The binder covers a mostly helical surface of an SCO4402 family protein from the Brucella/Ochrobactrum group, where nonpolar side chains lie among charged ones and short loop segments.

Target sequence: MINNDLKYPSMREELLRSLLELSDPEYQRNKWLPENSSNGVPESNLDYSVHFLFDDTSLSTSPEKCIGWFLKDECEAKLVFEVSQRLSDIFMKYGTELEDRDYIQLPEWVDVVRKAKFAYDAIK

Starting nanobody (VHH): EVQLQASGGGLVQAGGSLRLSCAASRSLESLPAMGWYRQAPGKQRELVASIISESYTNYPDSVKGRFAISRDNAENTVYLQMNSLKPEDTAVYYCNTLTPSREQFWGQGTQVTVSS

A model of the two together, with the target as the first chain:
Amino acid sequence: MINNDLKYPSMREELLRSLLELSDPEYQRNKWLPENSSNGVPESNLDYSVHFLFDDTSLSTSPEKCIGWFLKDECEAKLVFEVSQRLSDIFMKYGTELEDRDYIQLPEWVDVVRKAKFAYDAIK
Amino acid sequence: EVQLQASGGGLVQAGGSLRLSCAASRSLESLPAMGWYRQAPGKQRELVASIISESYTNYPDSVKGRFAISRDNAENTVYLQMNSLKPEDTAVYYCNTLTPSREQFWGQGTQVTVSS
């Protein structure tokens, strides 16, 4: 079910990078946190992935609008939407202003990781 | 910006019910999530119900089975149905929304008082 005629394939690459980072707790600990960076400047952060999913795209509200653009079908749209739902749960419960180190230590963070991995594996 | 107007609080006897309403100034379909929180004197504000999309809801154990959140997209309104109320449910209740830019907006509080 691969659609090689996607209108914005570079956005699909950005989606995959965001999902890969969200799916990898070791990467998050090592590359998002300034205290674990070799020069005190993290290589990435949670905001990178959340900005793409929530602000740059309609994936957190109307993921079906991305079908044909960088998603192939409703299955992919549902899987990515579920990742945004787990993030929305966390933001509603804990707010949007925590540090990355605090988010990745939450009990609910494992659900973000699992949904991101499932979505990544289905979309890659 | 989202403006939220909460209403429906009041005094009720234990075992009773109340329904809170939260009218939003923007289409609910443009918002990733909405929720209800409460704060009793001397306590931290706590989430008591959230709704993400049309039907994904979440509740803490203290209210699960007694409270139900729902939304009406045509009226731009979110509801909290509170049943089997207990004196420990006494608090100021607030509605809140999450926007796509990850801002949160709060309604004014509405007092719920449950007498024994």

Residues are numbered sequentially along each chain, not by an antibody scheme. Every substitution is in the nanobody, and each mutant is compared with the baseline, the best design so far. None of these nanobodies has been made or assayed, so all structures and outcomes are predictions.

## Mutant 1: position 35

Gly35, in CDR1, only grazes target Met92. What does leucine in place of Gly35 do?

Result: Predicted affinity decreases sharply, and the model cannot place the binder reliably. There may be too little room beside Met92 for leucine.

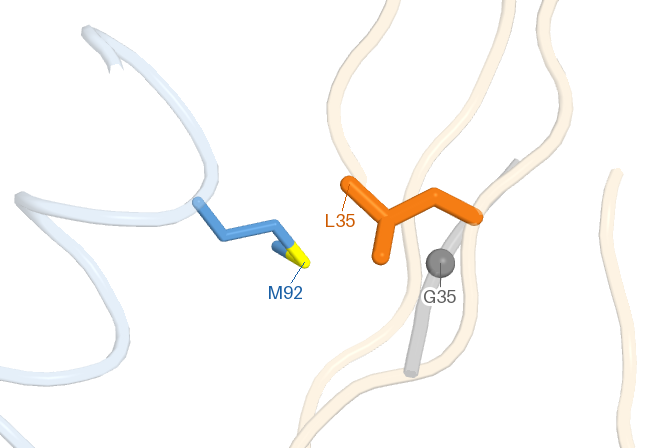
Leucine in place of Gly35 near target Met92, with the old residue gray, the new one orange and the target's residues blue. These views use one predicted model apiece and draw its polar contacts as dashes; some don't hold up in repeat predictions, and the text doesn't count them.

## Mutant 2: positions 58 and 102

Asn58, in CDR2, brushes target Asp89. Arg102, in CDR3, forms a salt bridge with target Asp47, rests against Val50 and Phe91, and hydrogen-bonds to Thr96 through its backbone. How does the binder fare with arginine in place of Asn58 and serine in place of Arg102?

Result: It underperforms badly in silico, with no dependable binding geometry. Serine probably leaves nonpolar surface uncovered, though either substitution could be responsible.

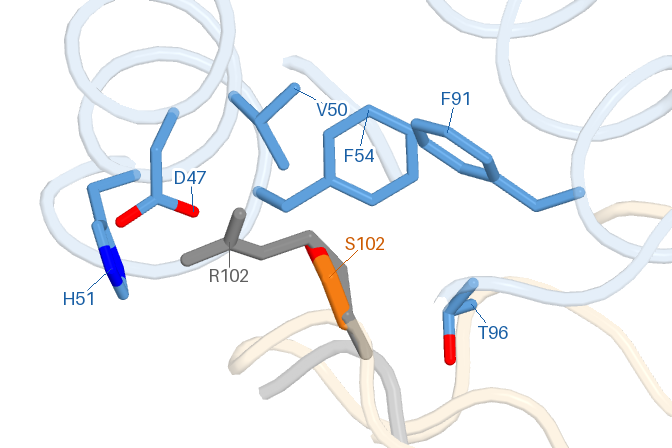
Serine in place of Arg102, with target Asp47, Val50, Phe91 and Thr96.

## Mutant 3: position 100

Pro100, in CDR3, lightly touches target Phe54 and Asp55. What follows from leucine in place of Pro100?

Result: The mutant is far less likely to bind, by the model, and its placement is uncertain. Such light contacts explain little; proline's rigid ring may shape the loop.

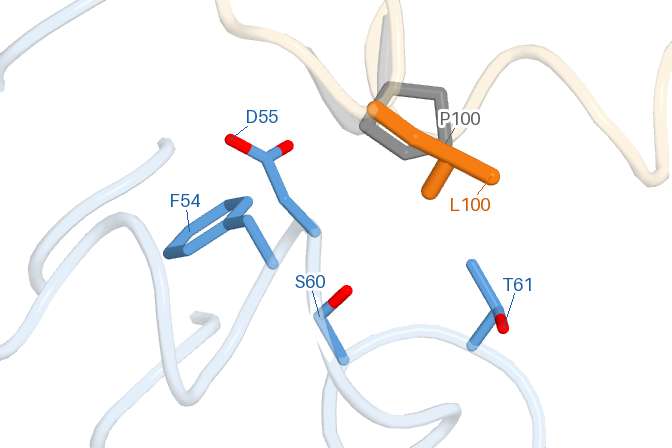
Leucine in place of Pro100, near target Phe54 and Asp55.

## Mutant 4: positions 32, 58 and 102

Pro32, in CDR1, lies against target Phe54 and Thr61; Asn58 skims Asp89, and Arg102 spans Asp47, Val50, Phe91 and Thr96. What about threonine in place of Pro32, arginine in place of Asn58 and alanine in place of Arg102?

Result: The trio is predicted to be very harmful, and no trustworthy complex emerges. Alanine may be too small, but its effect cannot be separated from the others.

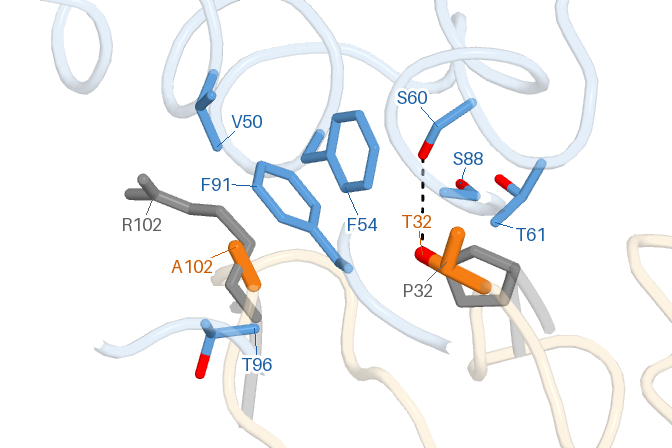
Alanine in place of Arg102 and threonine in place of Pro32, with target Val50, Phe54, Thr61 and Phe91.

## Mutant 5: position 98

Leu98, in CDR3, nestles against target Ser88 and Phe91. How does glutamine in place of Leu98 compare?

Result: It is predicted to diminish binding greatly, leaving the binder's position unresolved. A polar amide is probably costly to bury against Phe91.

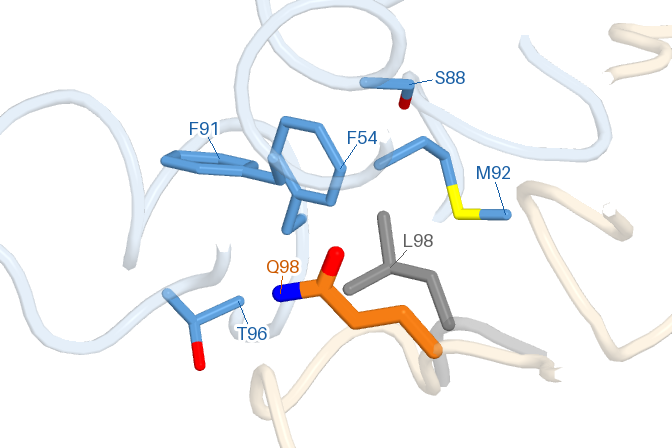
Glutamine in place of Leu98, overlaid on the baseline complex near target Ser88, Phe91 and Met92.

## Mutant 6: position 56

Tyr56, in CDR2, leans on target Arg86 and hydrogen-bonds to it. What happens with tryptophan in place of Tyr56?

Result: Predicted affinity decreases steeply, and the model finds no convincing complex. The larger ring or the missing hydroxyl may matter in this particular design.

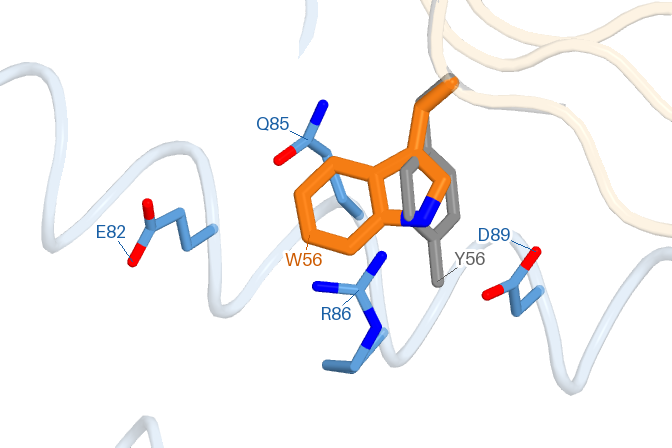
Tryptophan in place of Tyr56, overlaid on the baseline complex near target Gln85, Arg86 and Asp89.

## Mutant 7: position 102

Arg102 pairs with target Asp47 and contacts Val50, Phe91 and Thr96. What is the effect of glycine in place of Arg102?

Result: This mutant underperforms by a wide margin in silico and cannot be positioned with confidence. Glycine offers Val50 and Phe91 no side chain and may loosen the loop.

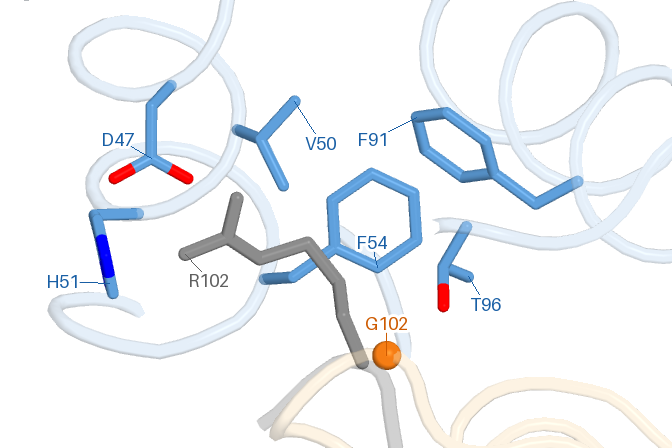
Glycine in place of Arg102, with target Asp47, Val50, Phe91 and Thr96.

## Mutant 8: positions 32 and 56

Pro32 meets target Phe54 and Thr61, while Tyr56 hydrogen-bonds to Arg86. How do asparagine in place of Pro32 and phenylalanine in place of Tyr56 fare?

Result: By the model, the mutant is much less likely to bind, and its orientation is unclear. Added polarity beside Phe54, the lost hydroxyl, or both could explain this.

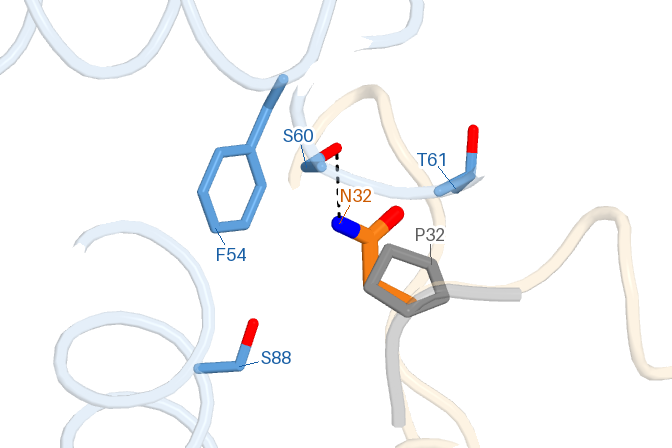
Asparagine in place of Pro32, near target Phe54, Ser60 and Thr61.

## Mutant 9: positions 32 and 50

Pro32 sits on target Phe54 and Thr61, and Ser50, in CDR2, grazes Asp89 and Met92. What comes of valine in place of Pro32 with asparagine in place of Ser50?

Result: The pair is predicted to boost binding, and this mutant becomes the baseline. Val32 contacts target Phe54 and Ser60, and Asn50 hydrogen-bonds to Asp89. The binder's Arg102 also gains contact with Phe54 and a salt bridge with Asp55. Nonpolar valine plausibly suits Phe54, but neither substitution is isolated here.

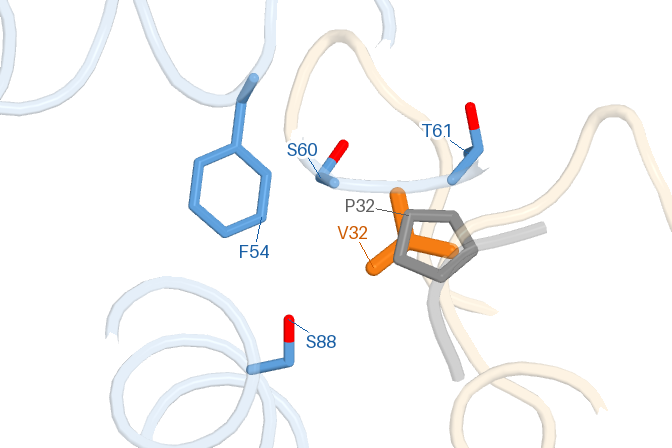
Valine in place of Pro32, near target Phe54, Ser60 and Thr61.

## Mutant 10: positions 53, 102 and 103

Ser53, in CDR2, rests on target Phe81. Arg102 forms salt bridges with Asp47 and Asp55 and lies across Val50, Phe54 and Phe91, while Glu103 has no lasting target contact. What do glycine in place of Ser53, valine in place of Arg102 and arginine in place of Glu103 do together?

Result: The mutant outperforms in silico, and all three substitutions carry forward. Val102 fits against target Val50, Phe54, Phe91 and Thr96, Gly53 only skims Phe81, and Arg103 makes no persistent contact. Nonpolar packing may outweigh the lost salt bridges, although the credit cannot yet be divided.

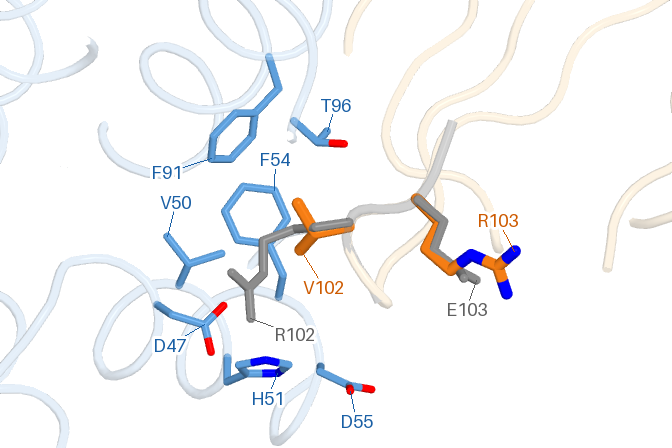
Valine in place of Arg102 and arginine in place of Glu103, with target Asp47, Val50, Phe54 and Phe91.

## Mutant 11: position 104

Gln104, in CDR3, lies against target Thr96. What does threonine in place of Gln104 bring?

Result: A large decrease in predicted affinity. Thr104 only brushes target Phe91 and Thr96, though the binder's Leu98 gains contact with Met92. Threonine seems too short to match glutamine's reach.

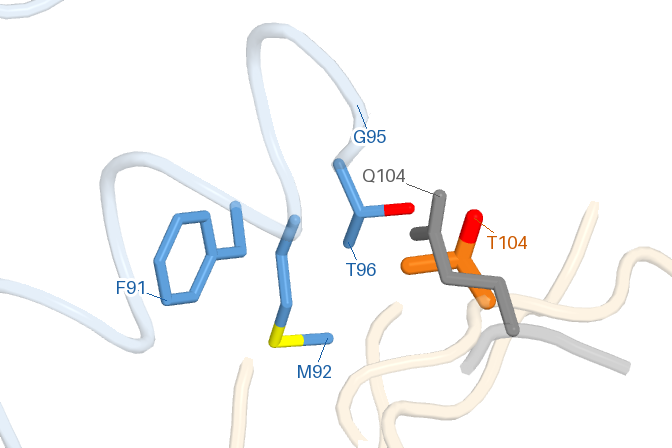
Threonine in place of Gln104, near target Phe91 and Thr96.

## Mutant 12: position 102

Val102 contacts target Val50, Phe54, Phe91 and Thr96. How does arginine in place of Val102, a return to the starting residue, compare?

Result: The reversal is predicted to diminish binding. Arg102 regains the Asp47 salt bridge and backbone hydrogen bond to Thr96, and still touches Val50, Phe54 and Phe91. This isolates valine's advantage, probably that it covers the patch without bringing a flexible, charged chain.

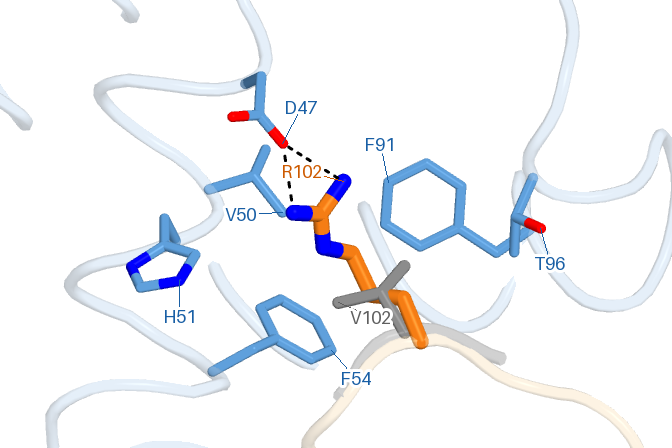
Arginine in place of Val102, with target Asp47, Val50, Phe54 and Phe91.

## Mutant 13: position 50

Asn50 hydrogen-bonds to target Asp89. What happens with serine in place of Asn50, as in the starting design?

Result: Predicted affinity increases, making this mutant the baseline. Ser50 merely grazes target Met92, but the binder's Leu47 now meets Met92 and its Tyr56 meets Asp89. The smaller side chain may let these neighbors settle closer. In hindsight, Val32 probably drove the gain in mutant 9.

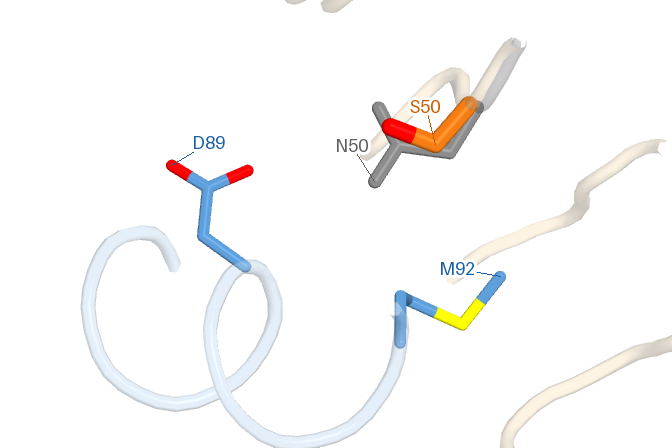
Serine in place of Asn50, near target Asp89 and Met92.

## Mutant 14: positions 56 and 96

Tyr56 lies along target Gln85, Arg86 and Asp89, hydrogen-bonding to the last two; the binder's Asn96, in CDR3, brushes Met92. What about leucine in place of Tyr56 and arginine in place of Asn96?

Result: The combination is predicted to be very harmful. Leu56 keeps only Gln85, and Arg96 still just brushes Met92. The binder's Gln104 gains a hydrogen bond to the Phe91 backbone, but its Leu47 leaves Met92. Losing tyrosine's hydrogen bonds is a likely cause, though arginine may contribute.

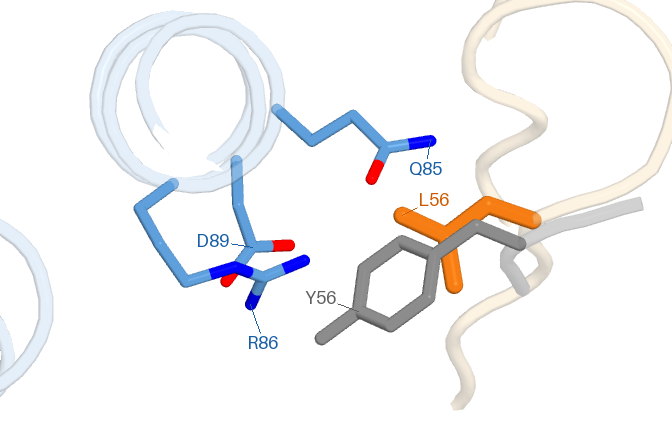
Leucine in place of Tyr56, near target Gln85, Arg86 and Asp89.

## Mutant 15: positions 50, 56 and 100

Ser50 skims target Met92, Tyr56 engages Gln85, Arg86 and Asp89, and Pro100 now shares a backbone-to-backbone hydrogen bond with Asp55. How do glycine in place of Ser50, tryptophan in place of Tyr56 and isoleucine in place of Pro100 fare?

Result: They underperform heavily in silico. Gly50 has no stable contact, Trp56 retains only packing against Arg86, and Ile100 grazes Phe54, Asp55 and Thr61. The binder's Leu47 also loses Met92. Removing proline may again disturb the loop, but the causes are entangled.

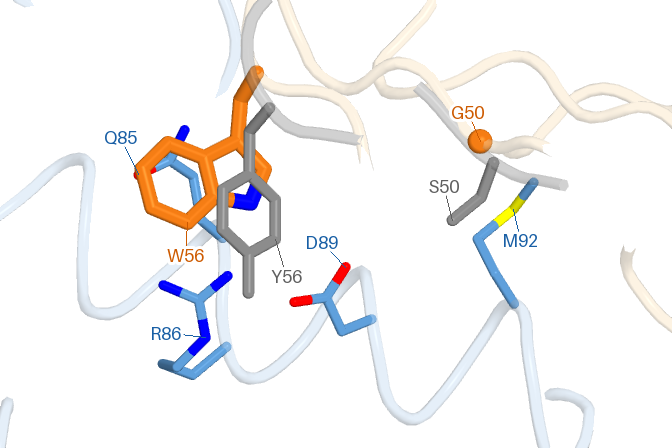
Tryptophan in place of Tyr56 and glycine in place of Ser50, with target Gln85, Arg86, Asp89 and Met92.

## Mutant 16: position 98

Leu98 touches target Ser88, Phe91 and Met92. What is the effect of valine in place of Leu98?

Result: The model makes this mutant far less likely to bind. Val98 reaches only Met92. Taken with the glutamine mutant, this suggests that both leucine's length and its nonpolar character matter.

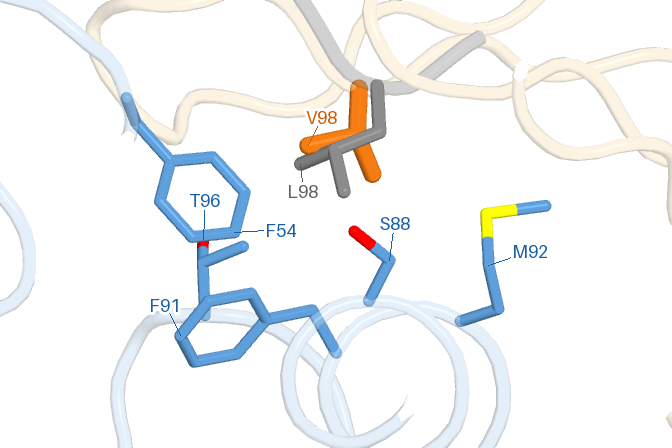
Valine in place of Leu98, near target Ser88, Phe91 and Met92.

## Mutant 17: position 56

Tyr56 rests along target Gln85, Arg86 and Asp89 and hydrogen-bonds to the charged pair. What does tryptophan in place of Tyr56 do on the present baseline?

Result: It is predicted to be harmless, scoring about level, and the baseline keeps tyrosine. Trp56 contacts Gln85 and Arg86 and hydrogen-bonds to Asp89, presumably through its ring NH. Given mutant 6, tolerance for tryptophan apparently depends on the rest of the interface.

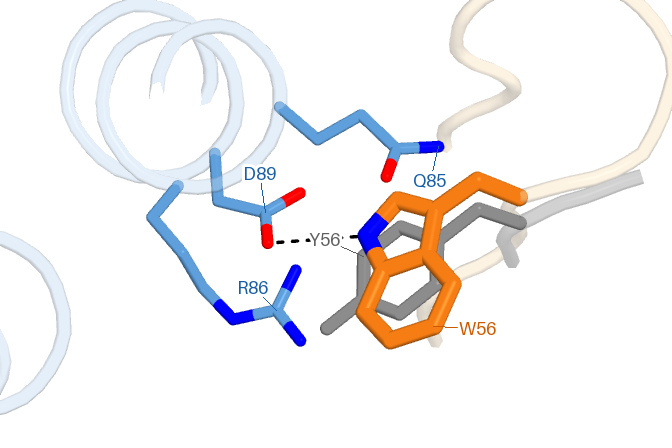
Tryptophan in place of Tyr56, near target Gln85, Arg86 and Asp89.

## Mutant 18: position 102

Val102 covers target Val50, Phe54, Phe91 and Thr96. What follows from asparagine in place of Val102?

Result: Predicted affinity decreases greatly. Asn102 keeps the other contacts but loses Phe54, and its amide probably suits this nonpolar patch poorly.

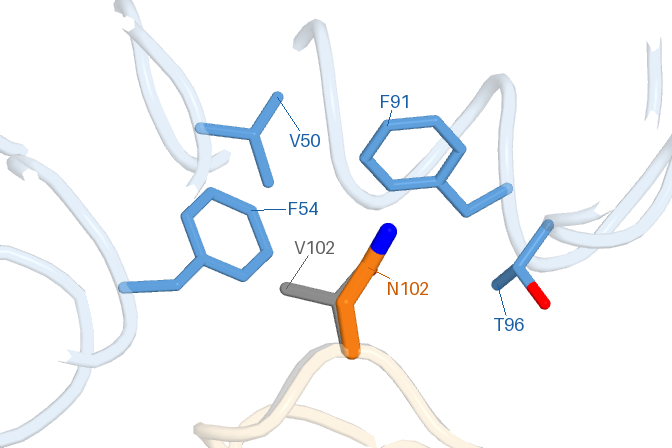
Asparagine in place of Val102, with target Val50, Phe54, Phe91 and Thr96.

## Mutant 19: positions 56 and 102

Tyr56 engages target Gln85, Arg86 and Asp89, and Val102 sits among Val50, Phe54, Phe91 and Thr96. How do tryptophan in place of Tyr56 and aspartate in place of Val102 compare?

Result: The pair is predicted to diminish binding severely, with no reliable complex. Since tryptophan alone is neutral on this baseline, aspartate is the likely cause, putting negative charge on a nonpolar patch near target Asp47 and Asp55.

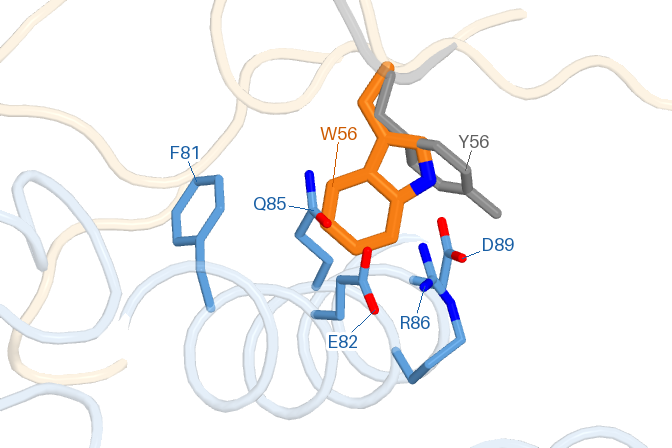
Tryptophan in place of Tyr56, overlaid on the baseline complex near target Gln85, Arg86 and Asp89.

## The final design

Mutant 13 is the best overall, far outperforming the start in silico with a confidently modelled interface. It differs from the start by Val32, Gly53, Val102 and Arg103.

Final nanobody: EVQLQASGGGLVQAGGSLRLSCAASRSLESLVAMGWYRQAPGKQRELVASIIGESYTNYPDSVKGRFAISRDNAENTVYLQMNSLKPEDTAVYYCNTLTPSVRQFWGQGTQVTVSS

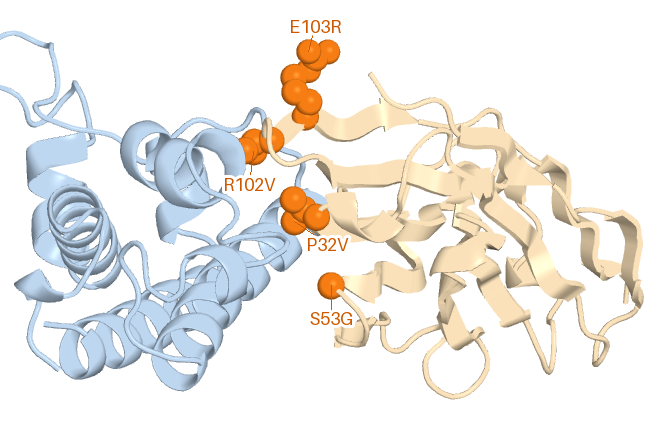
The whole final complex, with the target pale blue, the binder pale orange and the side chains that differ from the start as orange spheres.

## What this target wants

The predictions favor nonpolar side chains over target Val50, Phe54, Phe91 and Met92: valine at binder position 102, leucine at 98 and probably valine at 32. The binder's Ala33 and Leu47 also cover Met92, and its Tyr37 hydrogen-bonds to that residue's backbone.

Along target Gln85 to Asp89, they favor a hydrogen-bonding aromatic at binder position 56, most dependably tyrosine, with Ile52 packing alongside and Asn58 bonding to Asp89. They also favor keeping the binder's Pro100 by target Asp55, its Gln104 against target Thr96, and small residues at 35 and 50.

The changes to avoid, by these predictions, are glycine or a polar or charged residue at 102, a shorter or polar side chain at 98, a shorter one at 104, and bulk at 35. An added salt bridge or hydrogen bond does not by itself mean better predicted binding, as Arg102 and Asn50 show.